Interviewer: What is the target?

Designer: Acylphosphatase, a small enzyme that hydrolyzes acyl phosphates. The binder is a nanobody.

Interviewer: The target sequence is MAVPSVKDSMVRARIVVRGVVQGVFFRASMREEARRLGLSGWVRNLPDGESVEAVVEGEGEAVERLICWALRGPPAARVKELRVELKPYRGEFRGFEIRY

The starting nanobody is QVQLVESGGGPVEAGGSLRLSCAASGRTAGLKYMAWFRQAPGKEREFLSVLLWRVGGTSIADSVKGRFTMSRDPAKITVYLQMNGLKPEDTAVYYCAASRDWGPVPINSPAAYDDWGQGTQVTVSS

Predicted starting complex, target first:
């Protein structure tokens, strides 16, 4: 079944946040939000102790809503930087998981 | 590309309020996000707030959280910065900025923005 408009609306994004974002339930909260939005991919802490990286796939609006959530994060988070890099959609993921 | 015009600056007493406006025109299709920055004399531009255009979500820098609020009127393609509890250290030129593209530069960096207004002066007296 060909659904060109659905394929054209699907995006892949790499999201990196920096700040007080580790040890504040950022990854668990992002997984919860991503699943609620119907998004797939993963999230992990980076070794620098101050960054969280995610790769997310799904509909463009849902991805932007996750980016909006990530600007603030969970209540204890203090997000100082956010960067987003769009990449070609691959349909690579089945759910949204924390990676270690 | 995107023309941005700020307004609403001026002198104000400490503790006062101002509302800045930034109207966007030109190639506004595809806007991704708009932001407010400020620059005090001799300092680098400081990120204050960003608004994601498609969903209308905002984020405010910690230094002004609780005092400044960003909003938009999508029909006028205009963003606002409501500034309450103004202090002398808020004295600066306030700039509106816009980007039509997501990219690898952090969105709270001036380098992420392609288009800038000419700025509006806010002067807070004690």
């Amino acid at each position: 079944m060909a659904v060109p408009s659905v394929k054209d609306s699907m995006v892949r994004a790499r999201i990196v946040v920096r700040g007080v974002v580790q040890g504040v339930f950022f990854r668990a909260s992002m997984r919860e939000e991503a699943r609620r939005l119907g998004l797939s991919g993963w999230v992990r802490n980076l070794p620098d102790g101050e960054s969280v990286e995610a790769v997310v796939e799904g509909e463009g609006e849902a991805v932007e809503r996750l980016i909006c959530w990530a600007l603030r994060g969970p209540p204890a988070a203090r997000v100082k930087e956010l960067r987003v890099e769009l990449k070609p959609y691959r349909g690579e993921f089945r759910g949204f998981e924390i990676r270690y | 590309q995107v023309q941005l015009v700020e307004s609403g600056g001026g002198p104000v007493e400490a503790g006062g309020s101002l509302r800045l406006s930034c109207a966007a025109s030109g190639r506004t299709a595809g806007l991704k996000y708009m932001a407010w920055f400020r620059q005090a004399p001799g300092k680098e531009r400081e990120f204050l707030s960003v608004l994601l255009w498609r969903v209308g979500g905002t984020s405010i820098a910690d230094s002004v959280k609780g005092r400044f609020t960003m909003s938009r009127d999508p029909a006028k393609i205009t963003v606002y910065l409501q500034m309450n509890g103004l202090k002398p250290e808020d004295t600066a030129v306030y700039y509106c900025a816009a980007s039509r593209d997501w990219g690898p530069v952090p969105i709270n960096s001036p380098a992420a923005y392609d288009d800038w207004g000419q700025g509006t002066q806010v002067t807070v007296s004690s």

Where do they meet?

Designer: Numbering each chain sequentially, the site covers a target helix around Glu61 to Arg72 and a strand from Lys80 to Leu86. The nanobody's CDR2 loop faces the helix, and CDR3 follows the strand. Every structure and outcome here is a model's prediction, plausible but unconfirmed by experiment.

Interviewer: The first round changes the binder's valine 55 to arginine and proline 106 to methionine. Val55 rests against the target's Glu64 and Arg65, and Pro106 against Glu81 and Arg83. Would you expect a looser hold?

Designer: Yes, far looser, and the model cannot place the binder reliably. Arginine might be repelled by Arg65, or losing proline might slacken CDR3, but the two changes can't be separated.

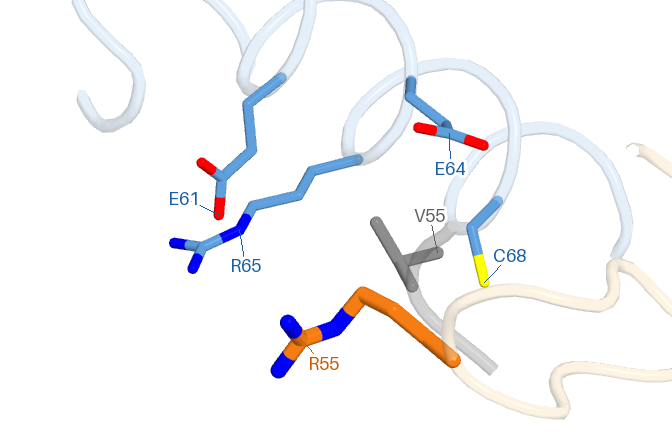
Valine 55 to arginine near Glu64 and Arg65, with the old side chain gray, the new one orange and target residues blue. In every panel, a dashed line is a polar contact in that particular model; only those that persist from model to model count as bonds in the text.

Interviewer: Next is isoleucine 107 to leucine in CDR3. Ile107 touches the target's Leu71 and Leu82 and shares a backbone hydrogen bond with Leu82. What is the predicted effect?

Designer: Improvement, so it becomes the best design so far. Leucine keeps both interactions with Leu82, although it and the binder's Val50 lose Leu71. Its different branching may sit more comfortably against the strand; the contacts alone don't explain the gain.

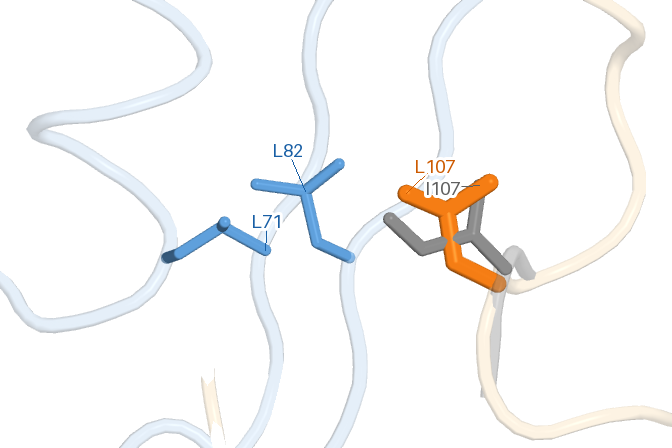
Isoleucine 107 to leucine, with the target's Leu71 and Leu82.

Interviewer: Now glycine 57 to valine in CDR2, where the glycine grazes the target's Cys68 and Leu71. Enhancing, neutral or detrimental?

Designer: Strongly detrimental, by prediction, with no dependable binding arrangement. Glycine needs little room and allows unusual backbone angles, and this loop may need either property.

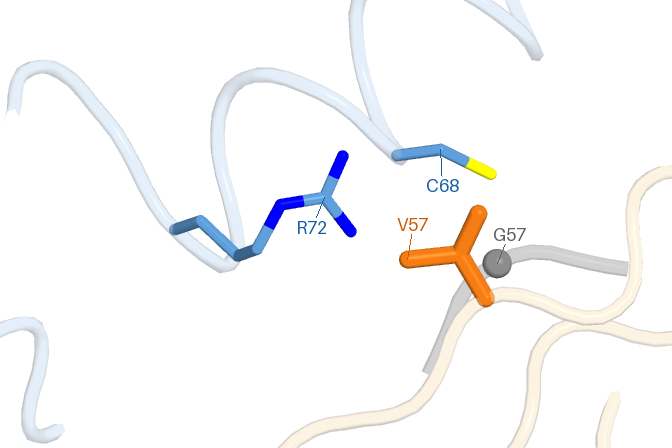
Glycine 57 to valine, with the target's Cys68 and Arg72.

Interviewer: Then threonine 58 to tyrosine with glycine 103 to methionine. Thr58 hydrogen-bonds to the target's Arg72 through backbone and side chain, while Gly103 now only brushes Val84 and Glu85. Does this outperform the best design so far?

Designer: Yes, in the model, and both changes carry forward. Tyr58 keeps just the backbone bond, and Met103 skims Val84. The binder's Pro104 gains Glu85 while Pro106 loses Arg83. The loops may settle differently, but neither change can take the credit alone.

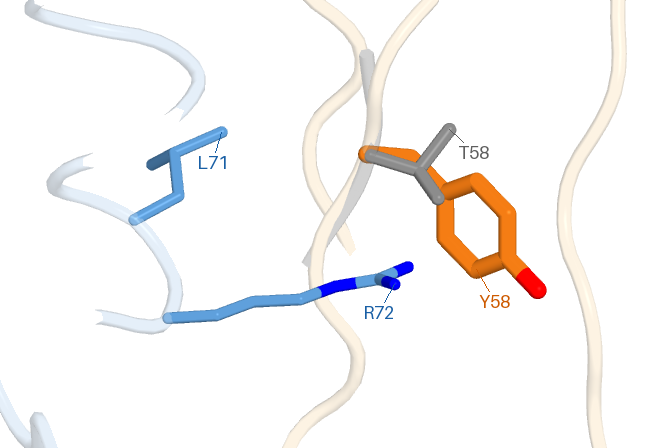
Threonine 58 to tyrosine, with the target's Leu71 and Arg72.

Interviewer: Consider leucine 52 to tryptophan. This CDR2 leucine nestles against Ile67, Cys68 and Leu71 on the target helix. Is binding preserved, improved or reduced?

Designer: Predicted binding is greatly reduced, and no convincing complex forms. Leucine appears well matched to this hydrophobic patch, where the large indole ring probably cannot fit.

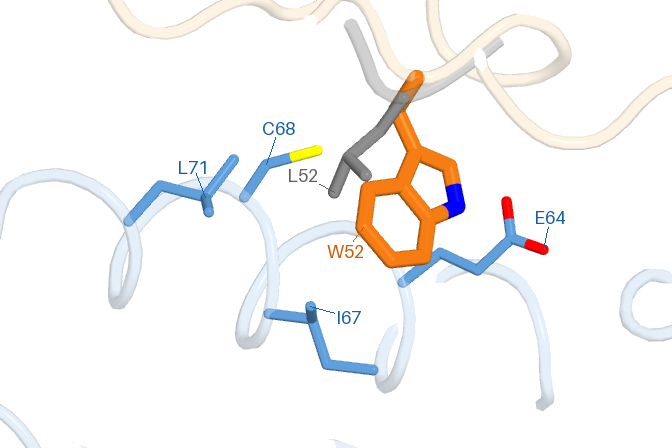
Leucine 52 to tryptophan, with the target's Ile67, Cys68 and Leu71.

Interviewer: Take tyrosine 58 to isoleucine with leucine 107 to phenylalanine. The old residues hydrogen-bond through their backbones to the target's Arg72 and Leu82, respectively, and Leu107 also leans on Leu82. Does the pair weaken or strengthen binding?

Designer: It weakens computed binding. Phe107 keeps hold of Leu82 and reaches Leu71, but Ile58 loses the Arg72 bond and only grazes Leu71. The binder's Arg54 also trades its salt bridge with Asp8 for one with Glu64. Losing Arg72 may outweigh the added packing, though either change could be responsible.

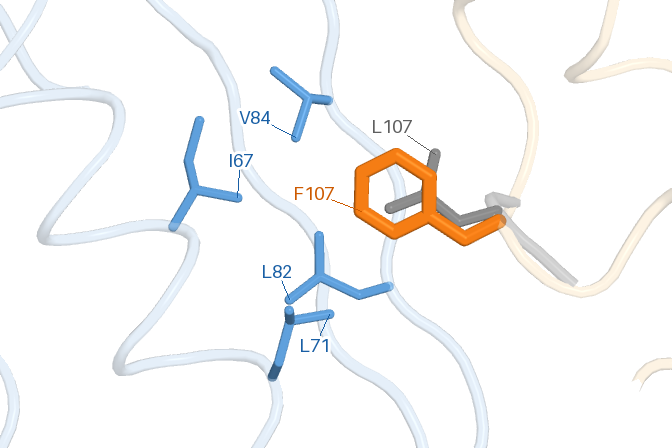
Leucine 107 to phenylalanine, with the target's Ile67, Leu71, Leu82 and Val84.

Interviewer: What about glycine 57 to leucine, where the glycine lightly meets the target's Cys68 and Leu71? Should that loosen the hold?

Designer: Yes, the predicted hold is much looser. Leu57 presses against Cys68, but the binder's Leu52 loses Leu71, and Arg54 exchanges its bridges to Asp8 and Glu61 for one to Glu64. As with valine, a side chain here seems to disturb how CDR2 seats.

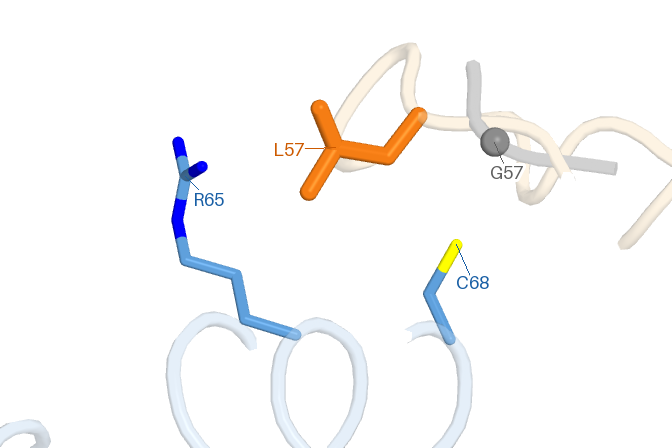
Glycine 57 to leucine, with the target's Arg65 and Cys68.

Interviewer: This round pairs leucine 52 to alanine with serine 59 to aspartate. Leu52 covers the target's Ile67, Cys68 and Leu71, and Ser59 just reaches Leu71. Your forecast?

Designer: Decline, a steep one, with the predicted placement left uncertain. Alanine could leave the patch unfilled, and aspartate could put a charge beside a greasy surface. Either might be enough.

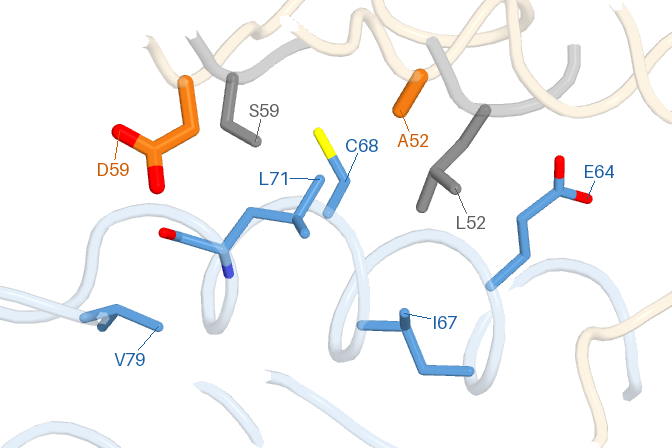
Leucine 52 to alanine and serine 59 to aspartate, with the target's Ile67, Cys68 and Leu71.

Interviewer: Next come glycine 57 to valine and serine 59 to threonine. Both old residues skim the target's Leu71, and Gly57 also skims Cys68. How do you classify the effect on affinity?

Designer: As severely detrimental in the model, which finds no trustworthy fit. Val57 does that by itself, so we learn only that threonine doesn't rescue it.

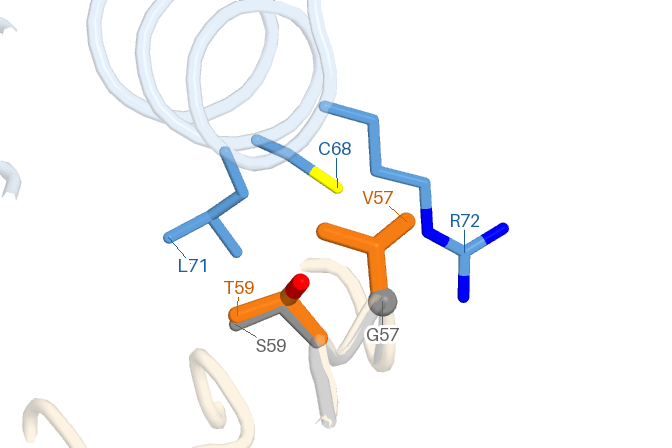
Serine 59 to threonine and glycine 57 to valine, laid onto the earlier design's pose beside Cys68, Leu71 and Arg72.

Interviewer: In CDR3, tryptophan 102 to leucine. Trp102 spans the target's Glu64, Ile67, Val84 and Leu86. Does the variant beat the best design so far?

Designer: No, it is predicted to fall far short. Leucine retains Val84 and Leu86 on the strand but loses both helix residues, and several CDR2 contacts shift. Tryptophan's broad ring probably matters because it covers helix and strand at once.

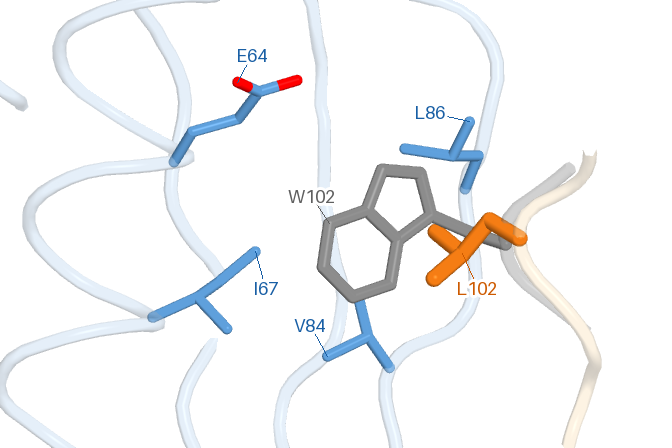
Tryptophan 102 to leucine, with the target's Glu64, Ile67, Val84 and Leu86.

Interviewer: And asparagine 108 to histidine? Asn108 hydrogen-bonds to the backbone of the target's Lys80. Is binding preserved, improved or reduced?

Designer: Preserved, the model suggests, so asparagine stays. Histidine bonds to the backbone of Leu82 instead and lies against Lys80, Glu81 and Leu82. Elsewhere, the binder gains contacts with Leu71 but loses the Glu61 bridge and the Glu85 contact. These exchanges may cancel out.

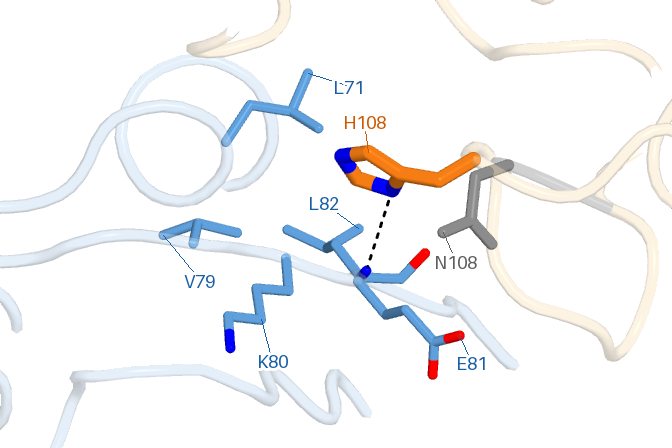
Asparagine 108 to histidine, with the target's Lys80, Glu81 and Leu82.

Interviewer: Now proline 104 to glutamate, where the proline rests on the target's Glu85. Weaker or stronger?

Designer: Neither; predicted binding is about steady, and proline stays. Glu104 still touches Glu85 despite their like charges, while the binder's Trp102 loses Glu64. Surrounding water may soften the repulsion.

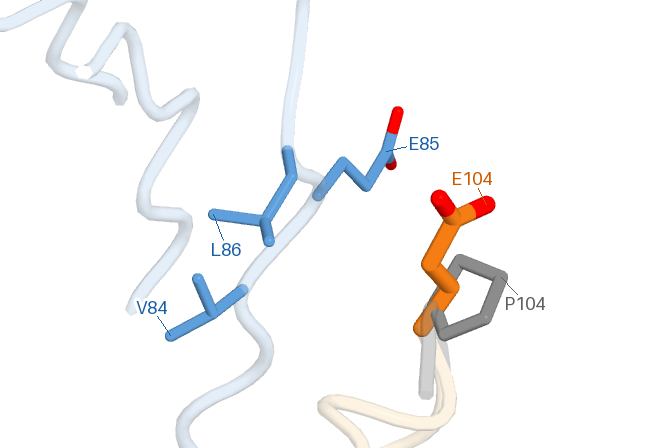
Proline 104 to glutamate, with the target's Val84, Glu85 and Leu86.

Interviewer: Then leucine 52 to tyrosine with serine 59 to asparagine. Leu52 sits on the target's Ile67, Cys68 and Leu71, with Ser59 at the fringe of Leu71. Would you expect the hold to loosen?

Designer: Yes, drastically, and the model settles on no credible arrangement. Tyrosine may crowd the patch, as tryptophan seems to, although asparagine's share is unknown.

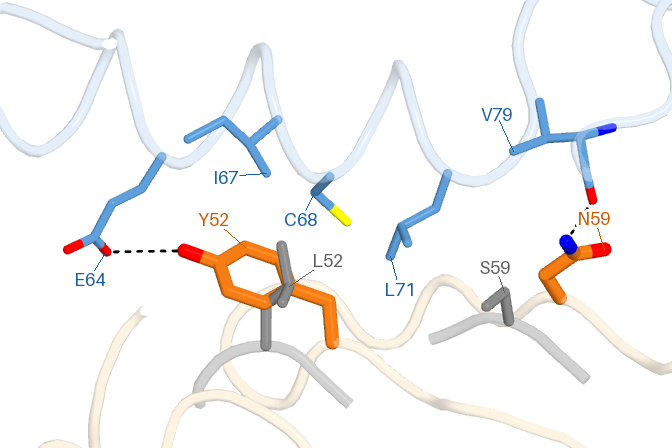
Leucine 52 to tyrosine and serine 59 to asparagine, with the target's Ile67, Cys68 and Leu71.

Interviewer: Consider tyrosine 58 to glutamine with proline 104 to histidine. Tyr58 has its backbone bond to the target's Arg72, and Pro104 touches Glu85. The expected consequence?

Designer: Decline. His104 keeps the Glu85 contact, but Gln58 loses the bond and only brushes Cys68, Leu71 and Arg72. Ile58 loses that bond too, hinting that tyrosine helps position the backbone, though both replacements come with a second change.

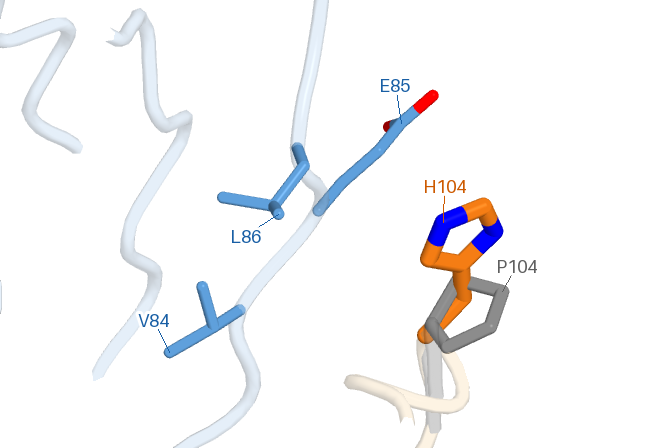
Proline 104 to histidine, with the target's Val84, Glu85 and Leu86.

Interviewer: What of leucine 107 to proline? Leu107 lies against the target's Leu82, and their backbones hydrogen-bond. Enhancing, neutral or detrimental?

Designer: Highly detrimental in the prediction, leaving no reliable complex. Proline has no amide hydrogen to donate and restricts the backbone, so it probably disrupts pairing with the strand. Isoleucine, leucine and phenylalanine all keep that bond.

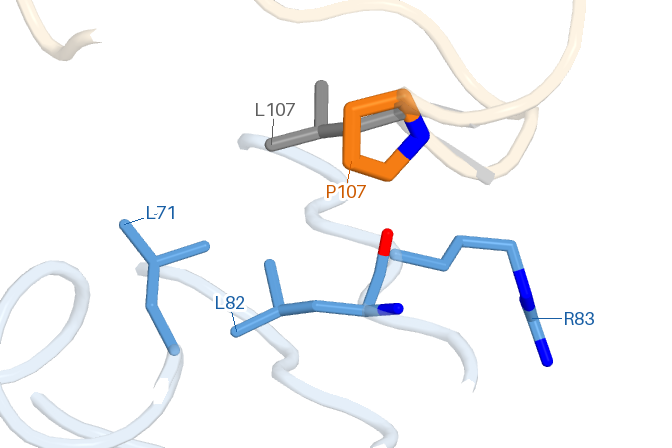
Leucine 107 to proline, laid onto the earlier design's pose beside Leu71, Leu82 and Arg83.

Interviewer: In CDR2, tryptophan 53 to glycine. Trp53 has no consistent contact with the target. Does this outperform the best design so far?

Designer: No, its predicted binding is far worse. Gly53 only grazes the target's Glu64, and the binder's Trp102 loses that residue. Such small shifts hardly explain the drop; Trp53 may brace the binding loops from within.

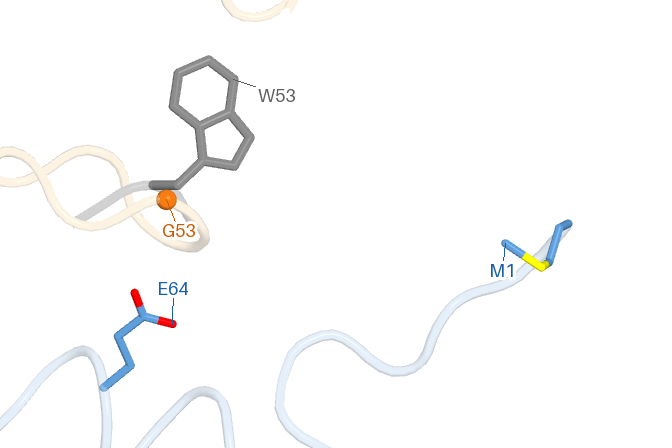
Tryptophan 53 to glycine, with the target's Met1 and Glu64.

Interviewer: Next, valine 55 to isoleucine. Val55 now contacts the target's Glu64, Arg65 and Cys68. Is binding preserved, improved or reduced?

Designer: Preserved in the model, so valine stays. Isoleucine touches the same residues, suggesting room for an extra carbon. New salt bridges, from the binder's Arg54 to Glu64 and its Asp62 to Arg78, bring no clear predicted benefit.

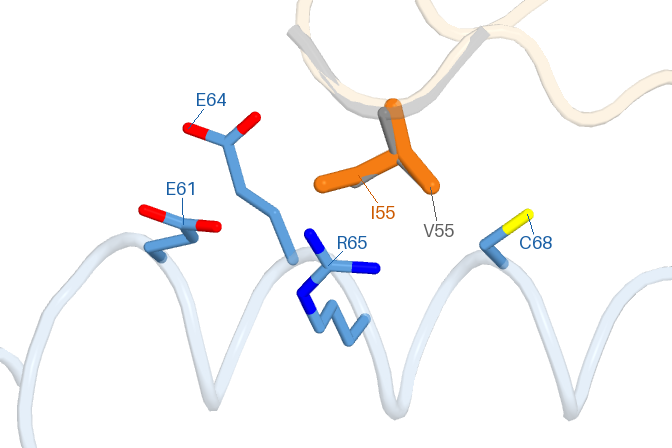
Valine 55 to isoleucine, with the target's Glu64, Arg65 and Cys68.

Interviewer: Which design is best overall?

Designer: The one carrying isoleucine 107 to leucine, threonine 58 to tyrosine and glycine 103 to methionine. It is predicted to bind far better than the start, with a confidently modelled interface.

Its sequence is QVQLVESGGGPVEAGGSLRLSCAASGRTAGLKYMAWFRQAPGKEREFLSVLLWRVGGYSIADSVKGRFTMSRDPAKITVYLQMNGLKPEDTAVYYCAASRDWMPVPLNSPAAYDDWGQGTQVTVSS

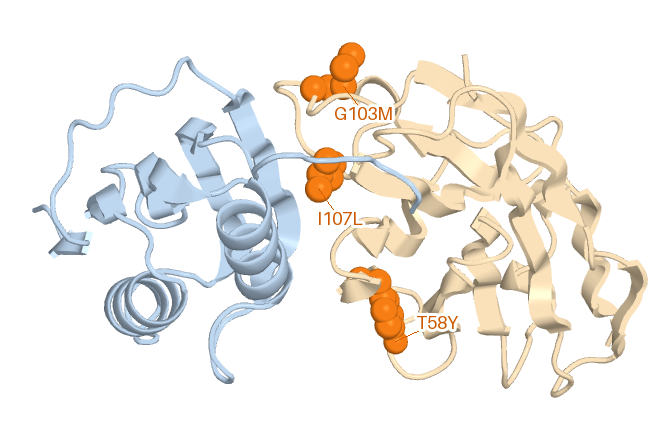
The final complex, with the target pale blue, the binder pale orange and side chains that differ from the start as orange spheres.

Interviewer: So what does this target want from a binder?

Designer: Along the helix, the predictions favor a medium hydrophobic side chain, Leu52, on the target's Ile67, Cys68 and Leu71, with valine or isoleucine at binder position 55. The binder's Arg54 supplies positive charge for Asp8 and Glu61, though it is never varied. Tyr58, with its backbone bond to Arg72, is favored alongside Met103, their separate contributions unresolved.

Along the strand, they favor the broad ring of Trp102 reaching across to the helix, and Leu107 pairing its backbone with the target's Leu82. Binder position 108 accepts asparagine or histidine to bond with the strand's backbone, and 104 tolerates proline or glutamate.

They argue against adding a side chain at Gly57, putting a bulky ring at 52 or proline at 107, and shrinking Trp102 or Trp53, even though Trp53 has no steady contact with the target.